Minibinder design against CutA

The target is the divalent-cation tolerance protein CutA from Pseudomonadota.

Target sequence: MSTDYCVIYCTCPNQETAENLSALLLEKRLVACLNIVPNLSSHYIWQGKITKGEELLLVMKTKTSKLTQVEGLILEVHPYEFPEFIAMPIIYGNRQYLDWVNEVVD

Starting binder sequence: DREEIRALLRIFVDLRAQAEDFTPDEREVFQYLRRRFKRLRRAALGGMTPEQREVFEEIRREFHALRREFRARARAEAAAR

Structure prediction before any mutation:
Amino acid sequence: MSTDYCVIYCTCPNQETAENLSALLLEKRLVACLNIVPNLSSHYIWQGKITKGEELLLVMKTKTSKLTQVEGLILEVHPYEFPEFIAMPIIYGNRQYLDWVNEVVD
Amino acid sequence: DREEIRALLRIFVDLRAQAEDFTPDEREVFQYLRRRFKRLRRAALGGMTPEQREVFEEIRREFHALRREFRARARAEAAAR
């Protein structure tokens, strides 16, 4: 069972990217809020090898109906061709908080 | 400068939202500038060198020119209705 809301994770290579995405997404009312989580140690397989990098994590809250528009903006603004972008349904949230999300994003 | 890049990103995002109304020539110019701007931003993750700043200024001038031409054409088409 899930609500009409979701959490989105997107990684950023630097603070500038995170701040640009944050400003643009909020200005367009595509997300209600986001957190910029610094000091992310990213470990991944690249060209067959375990690779390590330092990044930031964006944690966004919005309506599921906005996912395509959020992804579209992120793909255009993000310096990477295929940035990390995943969404998870919010199965439950405080009613007043989710009402606020609906009010801001709409 | 980071504020300058963000300001240009706003223009780029706004133009992208109107891309369905571009002529084929406008769309070609937009896609060329889009790719150049993305390559610059990827190359300048740690900041722009003087050479990269020159490329940024060129891209900025060309986006502004595209926006001006698009707006002028759209206004002329609306007036002709």

All structures, and the effect of every sequence change, come from computed predictions rather than measurements.

Mutant 1. The binder takes p.Ile5Val and p.Leu9Trp in helix 1 and p.Leu45Met in a loop. The starting design has no reliable placement on CutA, so its contacts are unknown. I'd call these swaps a loser for predicted binding. The mutant is not placed reliably either, leaving no contacts to explain why.

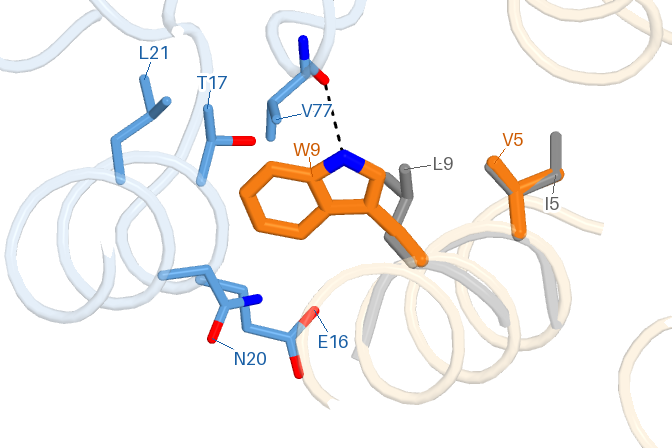
Binder swaps p.Leu9Trp and p.Ile5Val near target Glu16, Asn20 and Val77, with the old binder overlaid on the new pose, old side chains gray, new ones orange and target residues blue. Throughout, dashed lines are the polar contacts of just the one model drawn; the discussion ignores those that don't recur across predictions.

Mutant 2. The starting binder receives p.Arg41Met in helix 2, p.Leu45Pro in the loop and p.Gln52Asn in helix 3. Comment on this set: seems to hurt predicted binding. It removes a charge and restricts the loop backbone, but without a settled pose neither can be blamed.

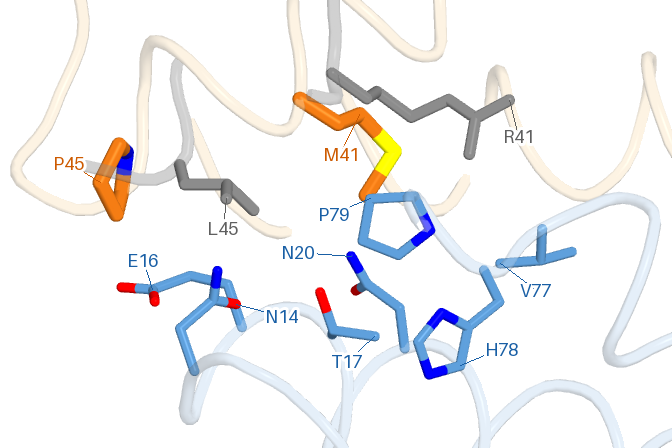
Binder swaps p.Leu45Pro and p.Arg41Met near target Asn14, Val77 and Pro79.

Mutant 3. Binder helix 1 takes p.Arg6Glu and p.Val13Leu, and helix 2 takes p.Arg34Tyr. Carrying these, the binder is impaired in predicted binding relative to the start. It is less positively charged, and its placement remains uncertain.

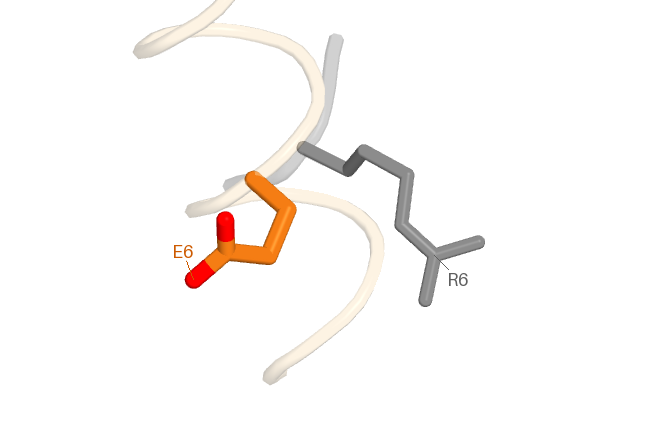
Binder swap p.Arg6Glu, with the old binder overlaid on the new pose and no target residue close enough to draw.

Mutant 4. The swap p.Leu9Thr puts a small polar residue in binder helix 1, while p.Lys38Trp and p.Arg42Phe trade charges for rings in helix 2. Modeling suggests that the binder loses affinity. No trustworthy pose emerges to show why.

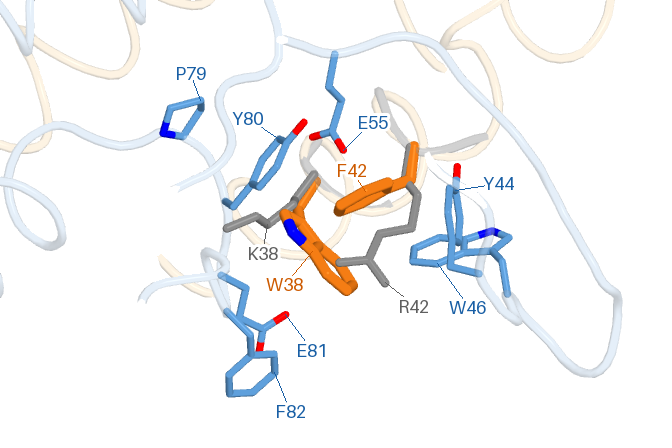
Binder swaps p.Lys38Trp and p.Arg42Phe near target Trp46, Pro79 and Tyr80, with the old binder overlaid on the new pose.

Mutant 5. The binder combines p.Phe12Leu in helix 1 with p.Lys38Arg and p.Arg41Gly in helix 2. I'd call this combination a loser for modelled binding. Glycine may destabilize the helix, though there are no dependable contacts to interpret.

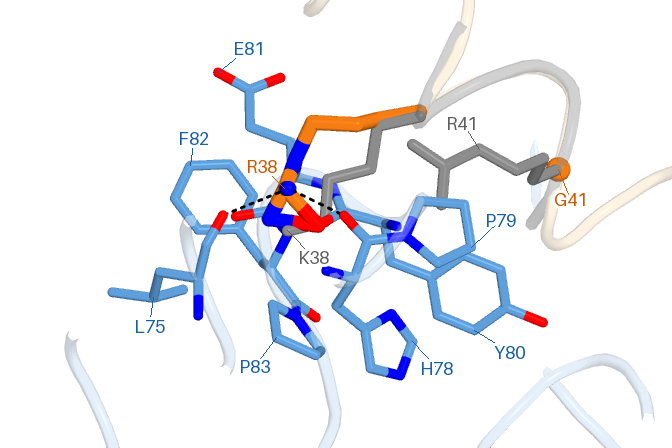
Binder swaps p.Lys38Arg and p.Arg41Gly near target Leu75, His78 and Pro79, with the old binder overlaid on the new pose.

Mutant 6. Binder helix 1 receives p.Arg6Ala and p.Val13Phe, and helix 2 receives p.Lys38Gln. Comment on these swaps: they seem to hurt computed binding. The pose stays unresolved, as does the cause.

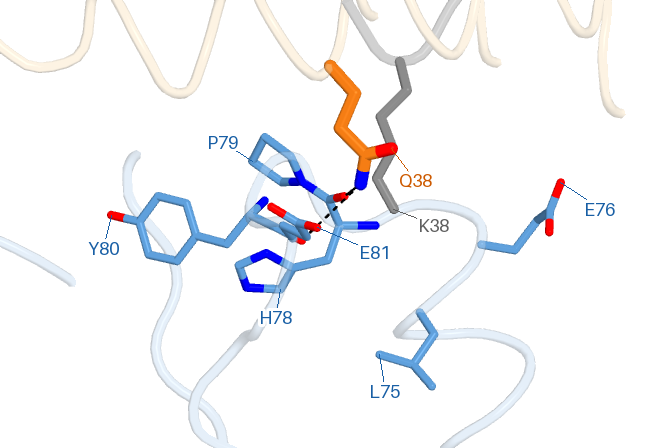
Binder swap p.Lys38Gln near target Leu75, Glu76 and His78.

Mutant 7. Three binder arginines change, through p.Arg16His in helix 1 and p.Arg41Gln and p.Arg42Lys in helix 2. With these swaps, the binder is weaker in predicted binding than the start, which remains the best design so far. Again there is no credible interface to inspect.

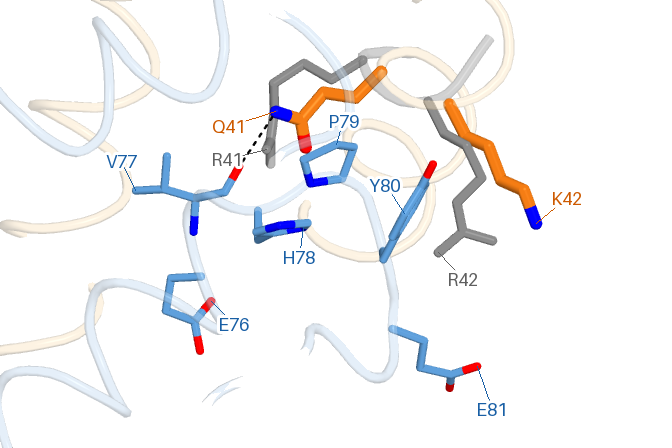
Binder swaps p.Arg41Gln and p.Arg42Lys near target Val77, Pro79 and Tyr80.

Mutant 8. A single swap, p.Ala17Asp, puts an acid in binder helix 1, where the alanine has no assignable contacts. Modeling suggests that the binder gains affinity, and this becomes the best design so far. It now has a defined pose, with Asp17 forming a salt bridge to target Lys28. That charge pair probably helps position the helix.

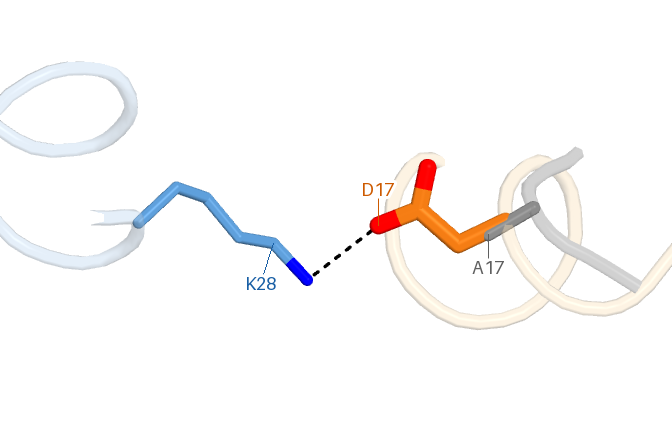
Binder swap p.Ala17Asp near target Lys28.

Mutant 9. The swaps p.Arg6Tyr, p.Leu9Phe and p.Leu45Tyr go into the Asp17 design. There, binder Arg6 makes a salt bridge to target Glu19 and a hydrogen bond to Asn20, while binder Leu9 nestles against target Asn20, Leu24 and Val77. Binder Leu45 touches target Pro79 and makes a backbone hydrogen bond to Asn14. I'd call the set a heavy loser for predicted binding. The defined pose disappears, perhaps because the rings do not fit these sites.

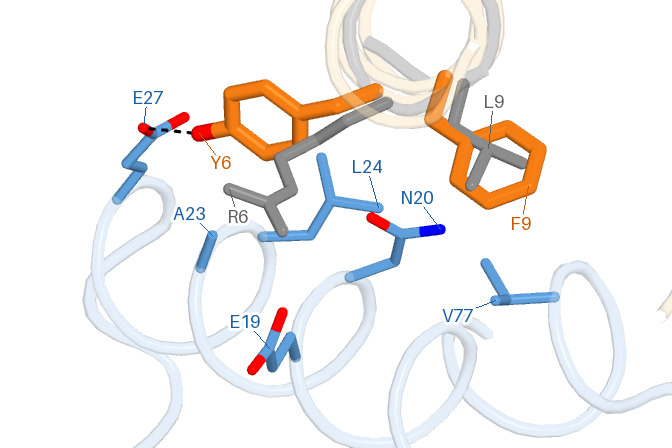
Binder swaps p.Arg6Tyr and p.Leu9Phe near target Glu19, Asn20, Leu24 and Val77.

Mutant 10. The binder takes p.Phe12Met, where the ring lies against target Glu76, plus p.His64Glu and p.Arg67Tyr at helix 3 positions without lasting target contact. Carrying these, it is improved in predicted binding over the best design so far, and all three are kept. Binder Met12 still meets target Glu76. Binder Lys38 gains a hydrogen bond to the target Tyr80 backbone, while binder Arg6 stops packing against target Glu19. Flexible methionine may let the helices settle better, but its contribution is not isolated.

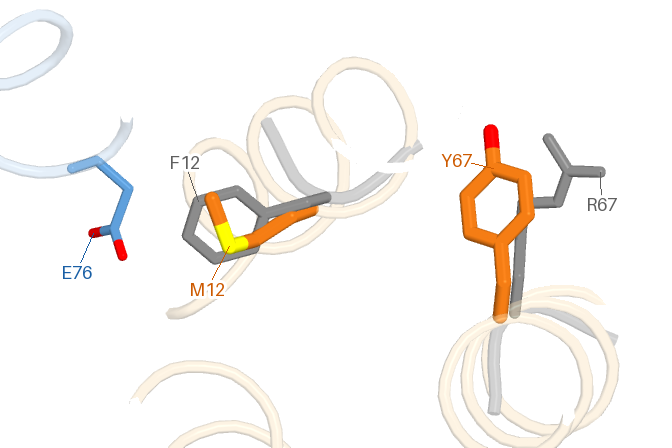
Binder swaps p.Phe12Met and p.Arg67Tyr, shown with target Glu76.

Mutant 11. The binder swaps are p.Leu9Trp, p.Arg10Lys and p.Arg34Asn. The leucine contacts target Asn20, Leu24 and Val77. Binder Arg10 touches target Leu24 and pairs with Glu27, and binder Arg34 pairs with target Glu76. Modeling suggests a large loss of affinity, and the binder can no longer be placed reliably. Crowding by tryptophan and loss of the Arg34 salt bridge are both plausible causes.

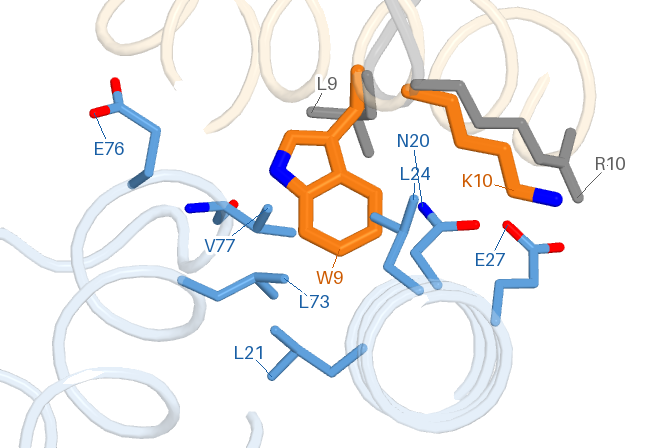
Binder swaps p.Leu9Trp and p.Arg10Lys, overlaid on the earlier design's pose, near target Leu24, Glu27 and Val77.

Mutant 12. Binder helix 1 takes p.Ile5Lys, p.Met12Tyr and p.Arg16Tyr. Its Ile5 only grazes target Glu16 and Asn20, its Met12 meets target Glu76, and its Arg16 hydrogen-bonds to the target Gly72 backbone while lying across Leu73 and Glu76. I'd call the trio a loser for predicted binding. The lysine pairs with target Glu16, and both tyrosines contact target Glu76, Tyr12 with a hydrogen bond. Binder Lys38 also pairs with that glutamate but gives up hydrogen bonds to the target His78 and Tyr80 backbone, a loss that may outweigh the gains.

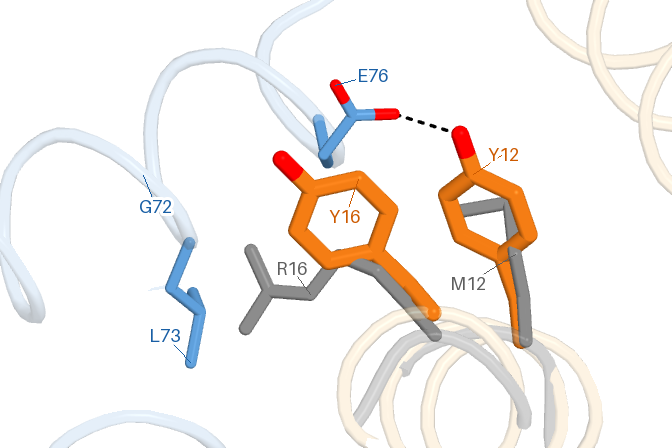
Binder swaps p.Arg16Tyr and p.Met12Tyr near target Gly72, Leu73 and Glu76.

Mutant 13. The binder receives p.Ile5Phe, p.Asp14Leu and p.Arg41Ile. Its Ile5 brushes target Glu16 and Asn20, its Asp14 just reaches target Lys28, and its Arg41 hydrogen-bonds to the backbone of target Glu76 and Val77. Comment on this set: seems to hurt modelled binding. The phenylalanine rests on target Asn20 and the new isoleucine on target Pro79, while the leucine finds no stable partner. Isoleucine cannot replace the arginine's hydrogen bonds, which may explain the drop. The salt bridge from binder Arg6 to target Glu19 also goes.

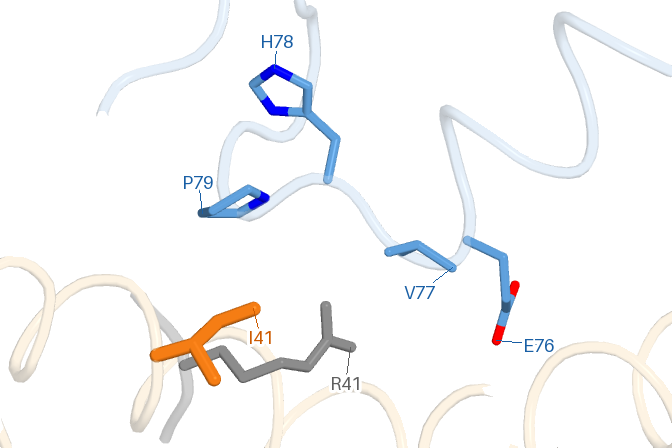
Binder swap p.Arg41Ile near target Glu76, Val77 and Pro79.

Mutant 14. The lone swap p.Arg34Leu changes the binder helix 2 residue that forms a salt bridge with target Glu76. Carrying it, the binder is impaired in predicted binding relative to the best design so far. Leucine still touches the glutamate, and binder Arg16 loses its hydrogen bond to target Gly72. Nonpolar contact here appears to be a poor substitute for a charge pair.

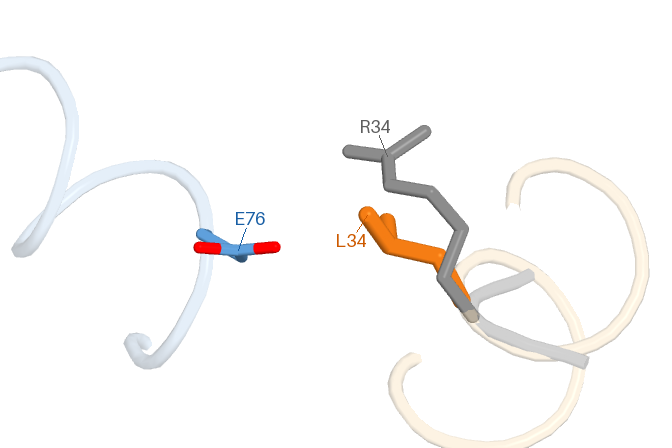
Binder swap p.Arg34Leu near target Glu76.

Mutant 15. The binder takes p.Val13Ala, p.Arg16Pro and p.Arg34Ala. Its Val13 sits against target Leu73, its Arg16 spans target Gly72, Leu73 and Glu76, and its Arg34 pairs with that glutamate. Modeling suggests that affinity falls sharply, and no dependable pose remains. Proline probably distorts helix 1, while the alanines may be too short to maintain contact.

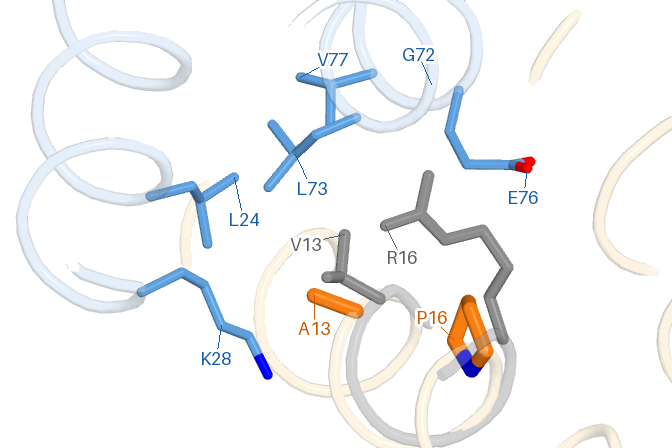
Binder swaps p.Arg16Pro and p.Val13Ala, overlaid on the earlier design's pose, near target Gly72, Leu73 and Glu76.

Mutant 16. Here p.Arg16Tyr comes with p.Phe30Tyr and p.Tyr32Asp in binder helix 2. The arginine contacts target Gly72, Leu73 and Glu76, while neither old aromatic residue consistently touches CutA. I'd call this set a big winner for predicted binding, and it becomes the best design so far. Binder Tyr16 lies against target Gly72 and Glu76, and binder Tyr30 packs against and hydrogen-bonds to the same glutamate. Binder Asp32 has no steady partner. Elsewhere, binder Arg2 gains contacts with target Gln15, Glu19 and Asn20, while binder Arg6 loses its salt bridge. The added hydroxyl at position 30 is a plausible contributor, but no swap is tested alone, and Tyr16 also occurs in the unsuccessful mutant 12.

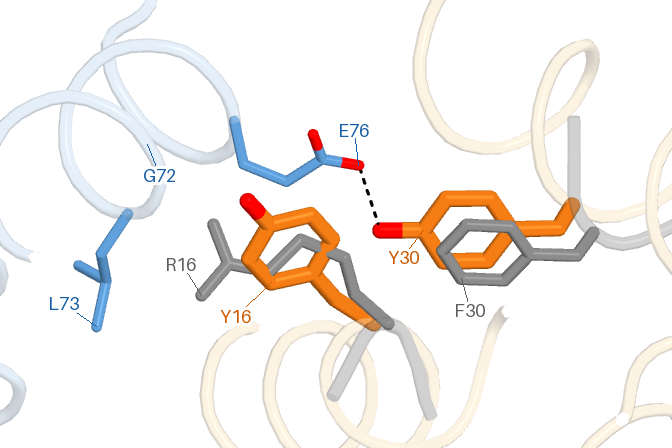
Binder swaps p.Arg16Tyr and p.Phe30Tyr near target Gly72, Leu73 and Glu76.

Mutant 17. The binder receives p.Arg10Tyr, p.Tyr16Trp and p.Leu45Ile. Its Arg10 pairs with target Glu27, its Tyr16 covers target Gly72 and Glu76, and its Leu45 touches target Pro13 with a backbone hydrogen bond to Asn14. Comment on this set: seems not to matter for predicted binding, so it is not kept. Binder Tyr10 hydrogen-bonds to target Glu27 and touches Leu24. The tryptophan adds contact with target Leu73 and a hydrogen bond to Glu76, and the isoleucine reaches target Tyr80. These gains may merely offset the lost salt bridge.

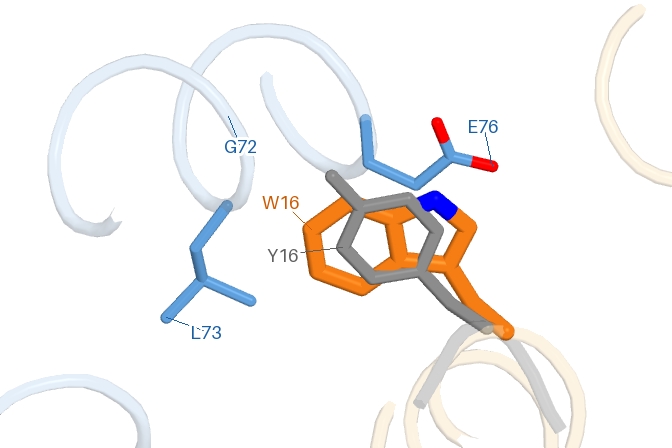
Binder swap p.Tyr16Trp near target Gly72, Leu73 and Glu76.

The best design overall is mutant 16, predicted to bind far better than the start. It carries p.Phe12Met, p.Arg16Tyr, p.Ala17Asp, p.Phe30Tyr, p.Tyr32Asp, p.His64Glu and p.Arg67Tyr.

Final binder sequence: DREEIRALLRIMVDLYDQAEDFTPDEREVYQDLRRRFKRLRRAALGGMTPEQREVFEEIRREFEALYREFRARARAEAAAR

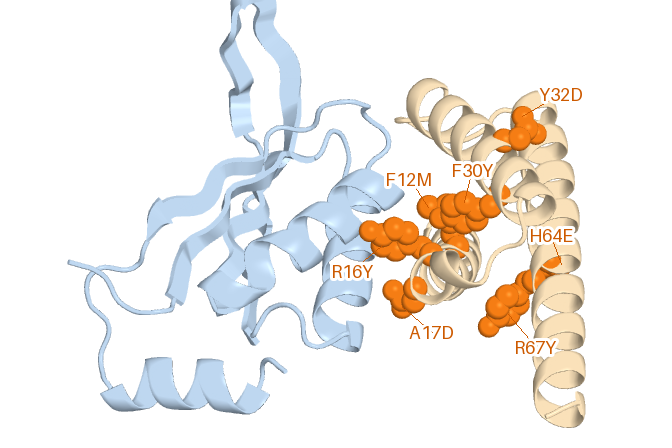
The final complex, with the target pale blue, the binder pale orange and side chains that differ from the start as orange spheres.

Against CutA, the predictions favor a binder helix 1 with a nonpolar center flanked by complementary charges. Binder Leu9, Met12 and Val13 cover target Leu24 and Val77, while binder Arg2, Arg10 and Asp17 pair with target Glu19, Glu27 and Lys28, respectively. The acid at 17 is the only gain traced to a single swap.

Around target Glu76, they favor aromatic hydrogen-bond donors at binder positions 16 and 30 and arginine at 34, where leucine is worse. The target backbone from Leu75 to Pro79 suits long, positive donors, supplied by binder Lys38, Arg41 and Arg42. An aliphatic residue at binder position 45 suits target Pro13.

The predictions disfavor rings at binder position 9, proline at 16 and replacement of the basic residues at 38, 41 and 42. These warnings are tentative, since each comes from swaps made in combination.